The target was a TIR domain-containing protein from grapevine, Vitis vinifera: MDDQLRRGQEISPALVKAIEESRFSVIVFSKNYASSTWCLEELVKIIDCTMAMGHAALPVFYNMDPSHVRKQTGSFAQAFAKHEEVYKEQMEKVIKWRVALTEAANISGWDSRARHGVTMPRYPWTDGPEYITQCPI

The starting design was a 65-residue minibinder: MLLLTMFKQDIPDALKIIKEVARKVGSKFDEKIITIYPDPDGGLIVVARIPVPENFTEKDFYKLQ

This is the structural model for those sequences.
């Protein structure tokens, strides 16, 4: 076995193929999503497929503010502090991850900060506390 | 195909979400649609591949009915 194999290499070819075959990719963003380099690599591929193949990326925010994804704040800031240290010789990869997160967070009209005090229905397939996040759709 | 992807550690009810999305898009749930990809850092990515009608659009996804 080659002892020079790098940890955290490319995501599974099966996952890449699944993304390429899917006209729609629903990404459920959650508190620790950005801690997983494979989640981030998956996201980059999903975004690439929207541009290369006209597929749609459909972000969903599970118990989190979309601005944390768009601006990489909160738990995402902590995740990226680690990534920038661990991958400092591959900073172009870290930059691609940040860009993909920002692009994904900008696709949807689901920005709760843009809503005035109008109560909107919850997405029925998202589980979390019963408090309501205001959603523009 | 609609791909649904989640970071498992954050979403203990991932299976319930997959079943609900399948129901909403008119697809039968089958456990074979689910694949789990272990992240090298110990995370788990849950991916469901859900068949959707040929005329399905992103507006259909955002409907809450």
């Amino acid at each position: 076995m080659d002892d020079q194999l790098r940890r955290g290499q490319e995501i599974s070819p099966a996952l890449v193929k699944a993304i390429e075959e899917s006209r729609f990719s629903v990404i459920v963003f959650s508190k620790n999503y950005a801690s997983s380099t494979w989640c981030l690599e998956e996201l980059v591929k999903i975004i690439d497929c929207t541009m290369a193949m006209g597929h749609a990326a459909l972000p969903v925010f599970y118990n989190m503010d979309p601005s944390h994804v768009r601006k990489q704040t909160g738990s995402f800031a902590q995740a990226f502090a680690k990534h920038e240290e661990v991958y400092k010789e591959q900073m172009e990869k870290v930059i691609k991850w940040r860009v993909a997160l920002t692009e994904a967070a900008n696709i949807s009209g689901w920005d709760s900060r843009a809503r005035h005090g109008v109560t909107m229905p919850r997405y029925p397939w998202t589980d979390g506390p019963e408090y309501i996040t205001q959603c523009p759709i | 195909m609609l791909l649904l992807t989640m970071f498992k550690q954050d979403i203990p009810d991932a299976l319930k979400i997959i079943k609900e999305v399948a129901r909403k898009v008119g697809s039968k749930f089958d456990e074979k649609i689910i694949t789990i990809y272990p992240d090298p850092d110990g995370g788990l990515i849950v991916v469901a591949r859900i068949p959707v009608p040929e005329n399905f659009t992103e507006k259909d996804f955002y409907k809450l009915q």

The binder's first strand paired with the target strand running from Phe24 to Val28, and the following loop met the target's Ser30 to Tyr33. On one side, the binder's other strands covered target helices bearing Leu15, Ala18 and Trp38. On the other, its second helix lay against the target's Val26 and Leu58.

All structures and outcomes here were computed from models of the interface, not measured. Each mutant was compared with the reference, the best design up to that point, and every substitution was made in the binder.

## Mutant 1

L4V/E20R came out ahead in the prediction and became the reference. Val4, in the binder's first strand, kept leucine's contact with target Val26, and its branched shape generally suits strands. In the first helix, Glu20 had grazed the target's Pro124 and Trp125, while Arg20 found no lasting partner. Neither substitution could be credited alone.

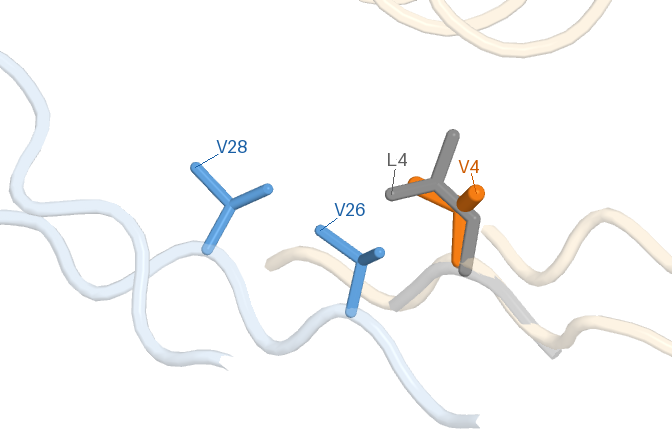
L4V beside target Val26 and Val28, with the old side chain gray, the new one orange and target residues blue. Here and below, any dashes link polar atoms that lie close in one sampled model; only those that persist from model to model count as bonds in the text.

## Mutant 2

Y37R/E54I was expected to hurt badly. Tyr37, in the binder's second strand, had rested against the target's Ser12, Leu15 and Trp38, whereas arginine offered only a hydrogen bond to Ser12. Loop position 54 skimmed target Arg23 either way, so losing the aromatic cover over a greasy patch was the likelier cause.

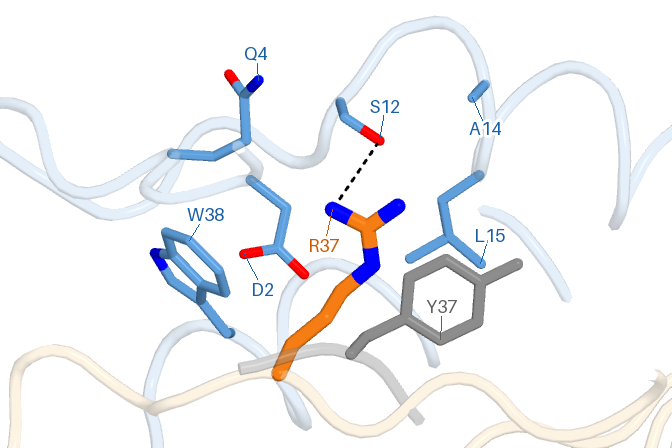
Y37R with target Ser12, Leu15 and Trp38.

## Mutant 3

With E54Y/F61L, the design came out ahead in the prediction, and both substitutions were carried forward. In the binder's second helix, Leu61 gave up phenylalanine's contacts with target Ser25 and Val26 but kept Phe24, Ala56, Ala57 and Leu58. Tyr54 stayed at the fringe of target Arg23. Leucine may have fitted more comfortably, though the contacts did not explain the gain.

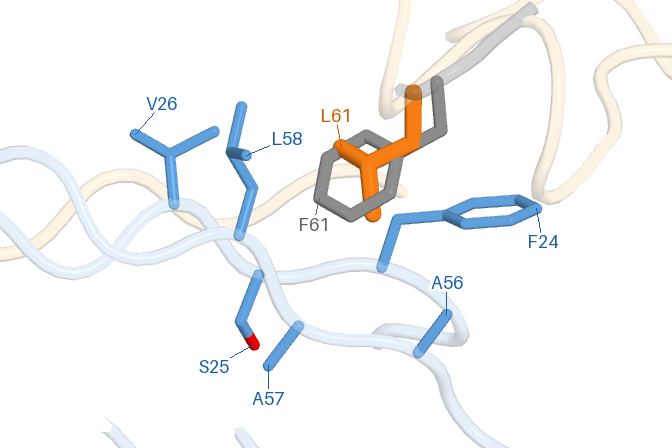
F61L among target Phe24, Val26, Ala56 and Leu58.

## Mutant 4

V4Y/Y54F fell far behind in the prediction. Binder Tyr4 still met target Val26, Phe54 drifted from target Arg23, and binder Val52 lost hold of target Phe24. A large ring may have crowded the paired strands, but these small contact changes left the size of the drop unexplained.

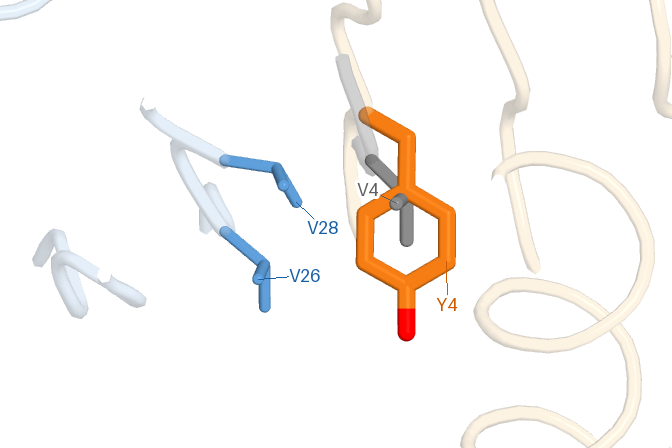
V4Y beside target Val26 and Val28.

## Mutant 5

V4A/D39H was expected to hurt. Binder Ala4 hardly reached target Val26, suggesting that it was too short. In the second strand, His39 kept aspartate's hydrogen bonds to target Ser36 and the Trp38 backbone but lost the one to the Thr37 backbone. Aspartate's negative charge may have better suited the start of that target helix.

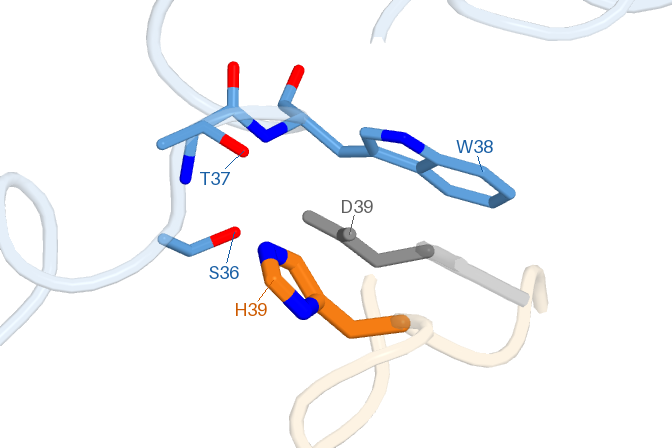
D39H near target Ser36, Thr37 and Trp38.

## Mutant 6

L3M/F56L came out behind in the prediction. In the binder's first strand, Met3 retained target Ala18 and Ile19, trading Ser22 for Ser25 and Ile46. Loop residue Leu56 still touched target Phe24 and added a backbone hydrogen bond to Arg23. However, binder Met1 lost its backbone bond to Phe24, hinting that the end of the strand pairing had loosened.

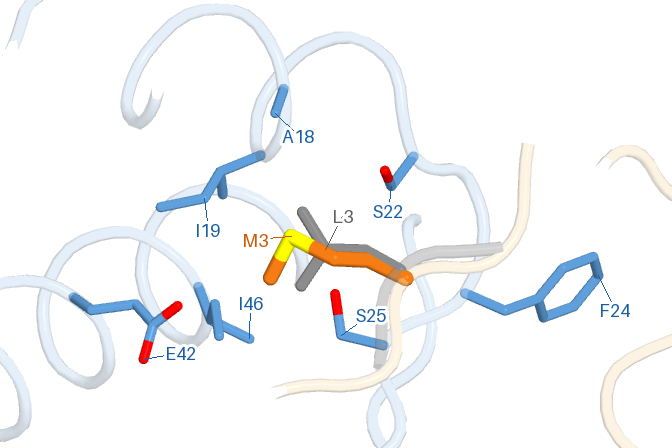
L3M among target Ala18, Ile19, Ser25 and Ile46.

## Mutant 7

D10T/I11L made no real difference to the prediction, so the reference stood. Binder Asp10 had hydrogen-bonded to the target's Ser30 to Asn32 loop, and Ile11 had leaned on the target's Val28, Ser30 and Tyr62. Neither replacement held on to the target. New contacts elsewhere, including binder Ile17 against target Val28, may have compensated.

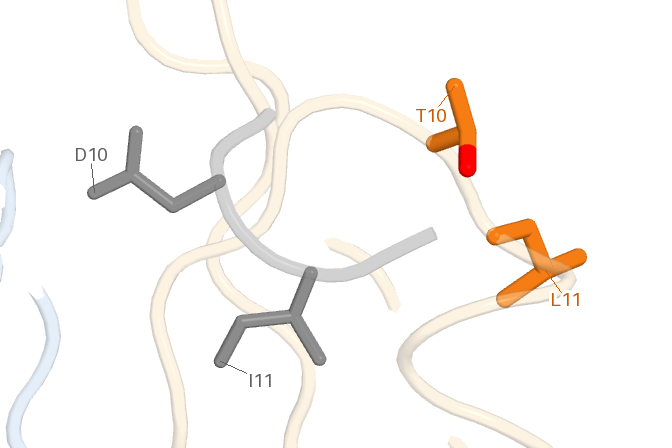
D10T/I11L, with the old binder overlaid on the new pose and no target residue near enough to draw.

## Mutant 8

F7L/F56A was expected to hurt. At the end of the binder's first strand, Leu7 kept target Asn32 and Cys39 but fell short of Tyr33 and Ser36. Ala56 still met target Phe24, with much less surface than a ring, and gained a backbone bond to Arg23. Either loss of bulk could have mattered.

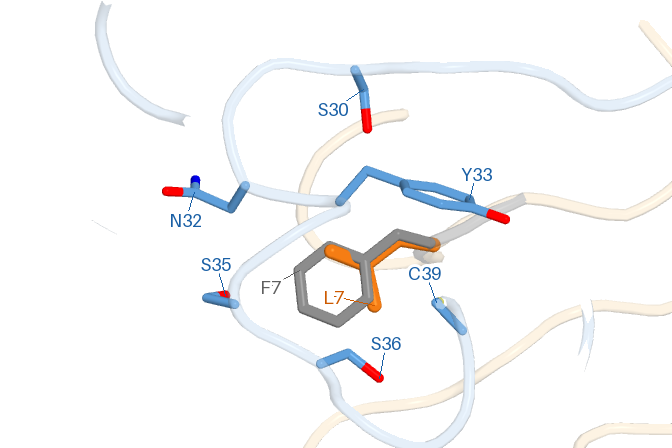
F7L with target Asn32, Tyr33, Ser36 and Cys39.

## Mutant 9

The prediction put M6L/L64A behind the reference. Binder strand position 6 stayed against target Val28. In the second helix, Ala64 lost leucine's light contact with target Val26, Leu58 and Trp125, and nearby Leu61 slipped off target Ala57. Leu64 may have helped seat that helix.

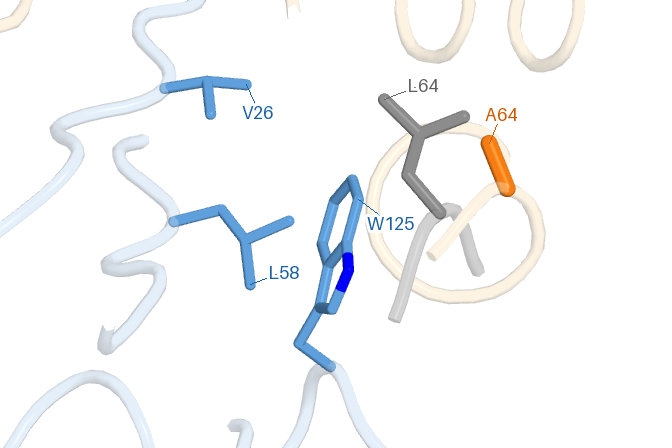
L64A near target Val26, Leu58 and Trp125.

## Mutant 10

P12G/R49K came out level in the prediction and was not kept. In the binder's third strand, Lys49 reproduced arginine's contact with target Ala18 and its salt bridge to Glu21, so either positive side chain seemed to serve. Loop residue Gly12 lost only proline's faint touch on target Tyr62.

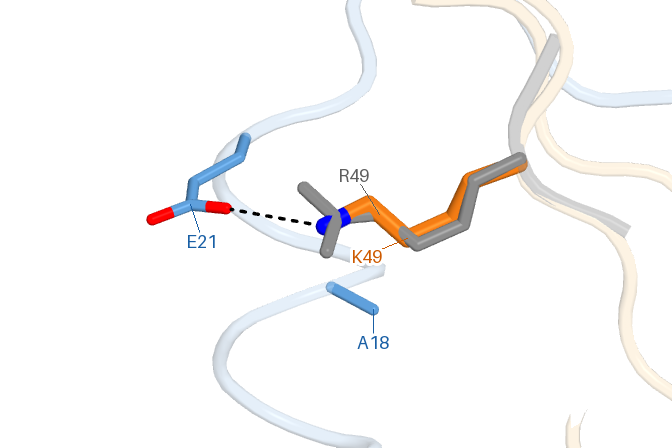
R49K beside target Ala18 and Glu21.

## Mutant 11

I17F/T57M was expected neither to help nor to hurt. In the binder's first helix, Phe17 exchanged isoleucine's contact with target Tyr62 for Val26, Val28, Val60 and Trp125, while loop position 57 remained marginal to target Phe24. The salt bridge from binder Arg49 to target Glu21 disappeared, perhaps offsetting the wider hydrophobic contact.

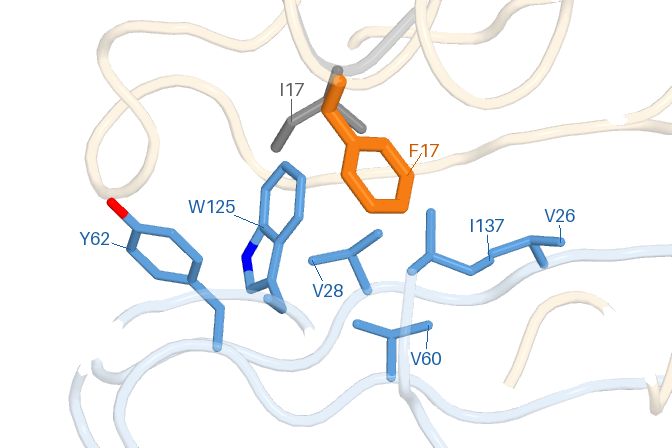
I17F among target Val26, Val28, Val60, Tyr62 and Trp125.

## Mutant 12

F7L/T35Q left the prediction about unchanged. Binder Leu7 again gave up target Tyr33 and Ser36, and second-strand position 35 engaged the target with neither side chain. Leucine therefore looked tolerable at position 7, pointing to F56A as the likelier problem in mutant 8.

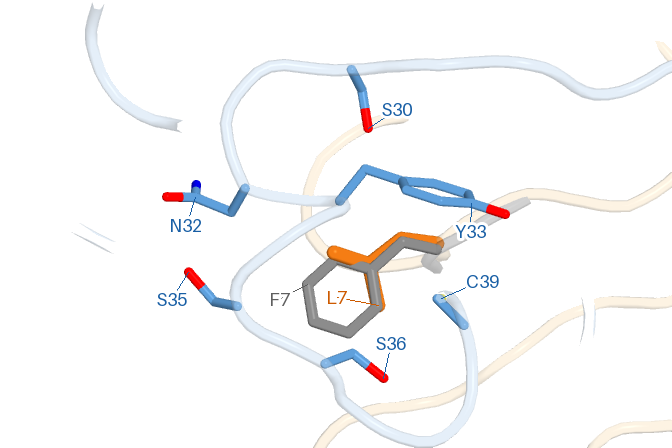
F7L near target Asn32, Tyr33, Ser36 and Cys39.

## Mutant 13

F7L/G43Y was expected to help, and it became the reference. Binder Leu7 made the same reduced contacts as before. In the third strand, where glycine had offered the target nothing, Tyr43 lay against target Ser35 and Ser36, a small polar surface that a tyrosine can cover well. Since F7L had brought no gain with other partners, Tyr43 was the probable contributor.

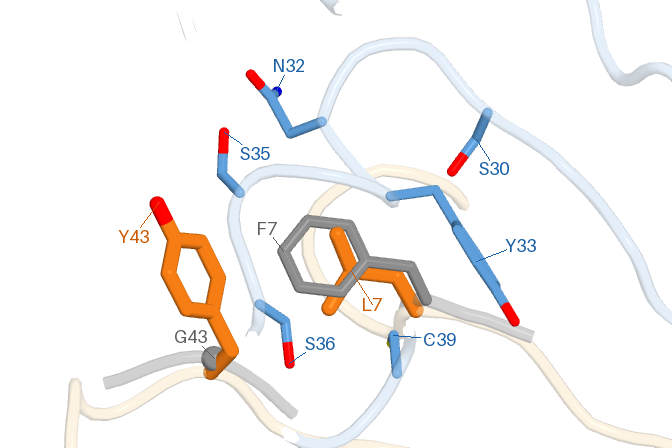
F7L/G43Y with target Asn32, Ser35, Ser36 and Cys39.

## Mutant 14

T5G/Q65L came out far behind in the prediction. Binder Gly5 preserved the backbone bonds to target Val26 and Val28 but lost threonine's contact with Ile27 and its hydrogen bond to Glu42. The binder's last residue touched target Leu58 either way. Stripping a side chain from the central strand, and making it more flexible, probably did most of the damage.

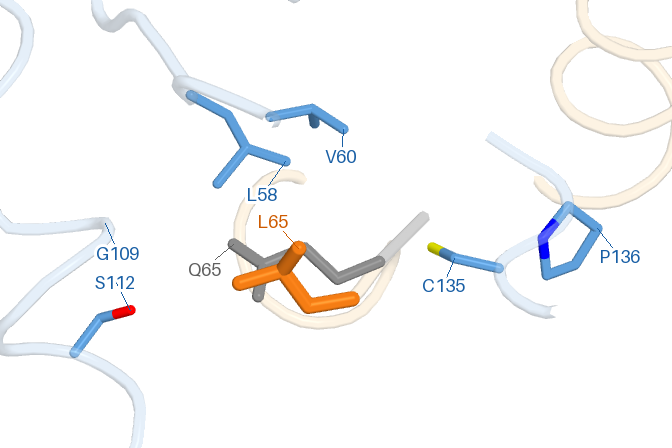
Q65L beside target Leu58, Val60 and Pro136.

## Mutant 15

L7F/P38E ended level with the reference in the prediction. Binder Phe7 regained target Tyr33 and Ser36, while second-strand position 38 only brushed target Trp38 before and after. The restored contacts brought no evident benefit, so Leu7 stayed.

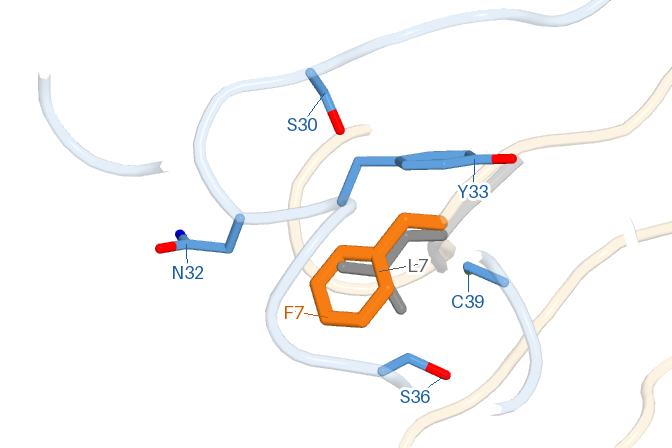
L7F with target Asn32, Tyr33, Ser36 and Cys39.

## Mutant 16

R20N/L61Y was expected to hurt. Binder Asn20 lost the contact that arginine had by then made with target Ile137. Tyr61 kept target Leu58 but left Phe24, Ala56 and Ala57, and neighbouring binder Tyr62 lost its hydrogen bond to the Ala57 backbone. A bulky, polar-tipped ring seemed ill suited to this hydrophobic patch.

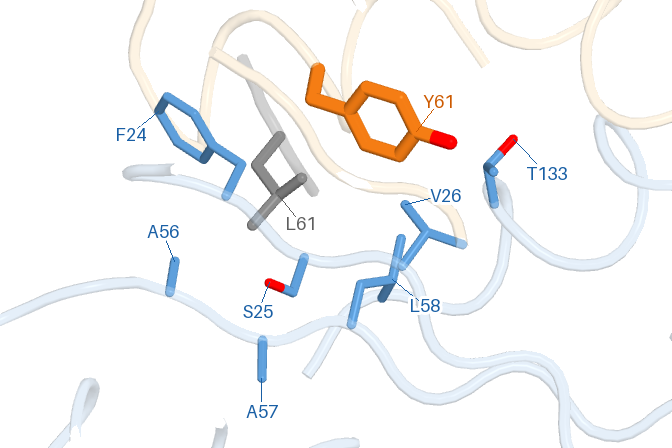
L61Y near target Phe24, Ala56, Ala57 and Leu58.

## Mutant 17

P40W/L61N landed far behind in the prediction, and the binder settled in a different position. Its loop residue Trp40 extended proline's contact with target Trp38 to Gln9, Glu10 and Thr37, but Asn61 scarcely reached target Phe24 and Leu58. The loss of a hydrophobic anchor was a plausible cause, though the large tryptophan could also have displaced the binder.

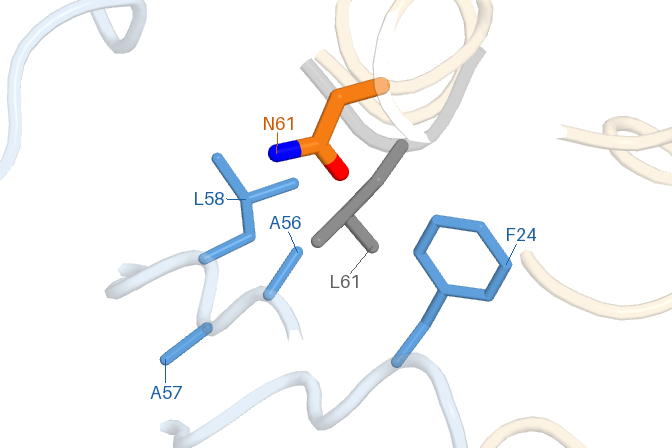
L61N near target Phe24, Ala56, Ala57 and Leu58, with the old binder overlaid on the new pose.

## Mutant 18

D10H/E58H came out behind in the prediction. Binder His10 held target Asn32 but lost aspartate's bonds to Ser30 and the loop backbone. In the second helix, His58 kept target Ala56 and added a hydrogen bond to the Gly54 backbone. Since mutant 7 had shed Asp10's bonds without a net cost, their loss alone did not explain this result.

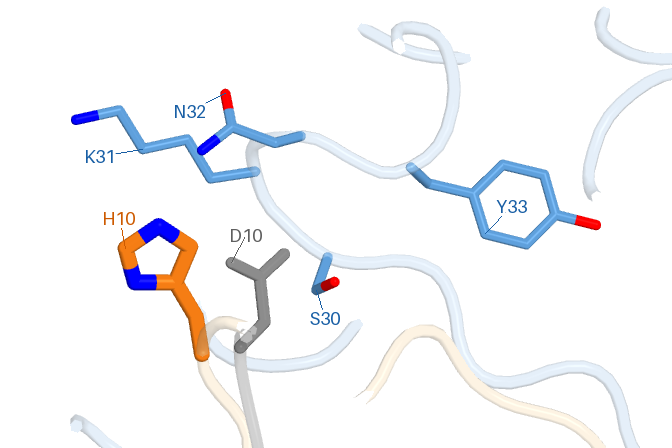
D10H beside target Ser30, Lys31, Asn32 and Tyr33.

## The final design

Mutant 13 was the best design overall, carrying L4V/F7L/E20R/G43Y/E54Y/F61L. It came out far ahead of the start in the prediction, with a confidently modelled interface.

Its sequence was: MLLVTMLKQDIPDALKIIKRVARKVGSKFDEKIITIYPDPDGYLIVVARIPVPYNFTEKDLYKLQ

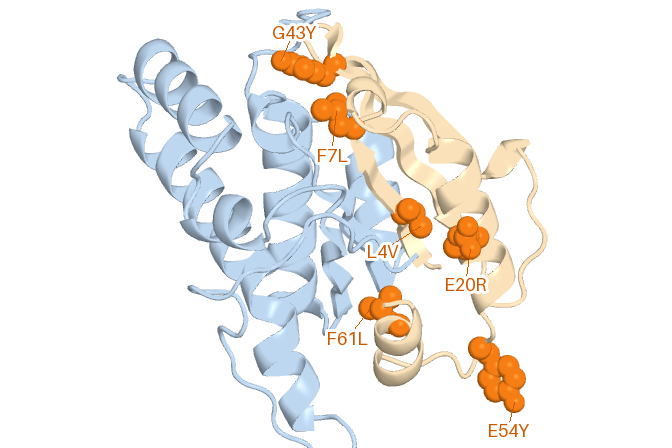
The final complex, with the target pale blue, the binder pale orange and the side chains that differ from the start as orange spheres.

## What this target wants

Substitutions came in pairs, so preferences at single positions remain inferences. The predictions favored a binder strand paired with the target's Phe24 to Val28. Along it, they favored leucine at position 3, a medium-sized branched residue at 4, and threonine at 5 to reach target Ile27 and Glu42. Position 7 accepted leucine or phenylalanine.

On one flank, the favored binder had Tyr37 over target Leu15 and Trp38, Asp39 bonded to target Ser36, and Tyr43 covering target Ser35 and Ser36. Arginine or lysine at binder position 49 could pair with target Glu21. On the other flank, the predictions favored binder Phe56 against target Phe24 and Leu61 in the patch formed by target Phe24 and Ala56 to Leu58, with binder Leu64 nearby.

The choices to avoid, all seen in mutants that fell behind, were glycine at binder position 5, alanine or tyrosine at 4, arginine at 37, smaller residues at 56 and polar groups at 61. Extra contacts alone did not reliably improve the prediction, which tended to favor designs that kept the central strand and both hydrophobic flanks in place.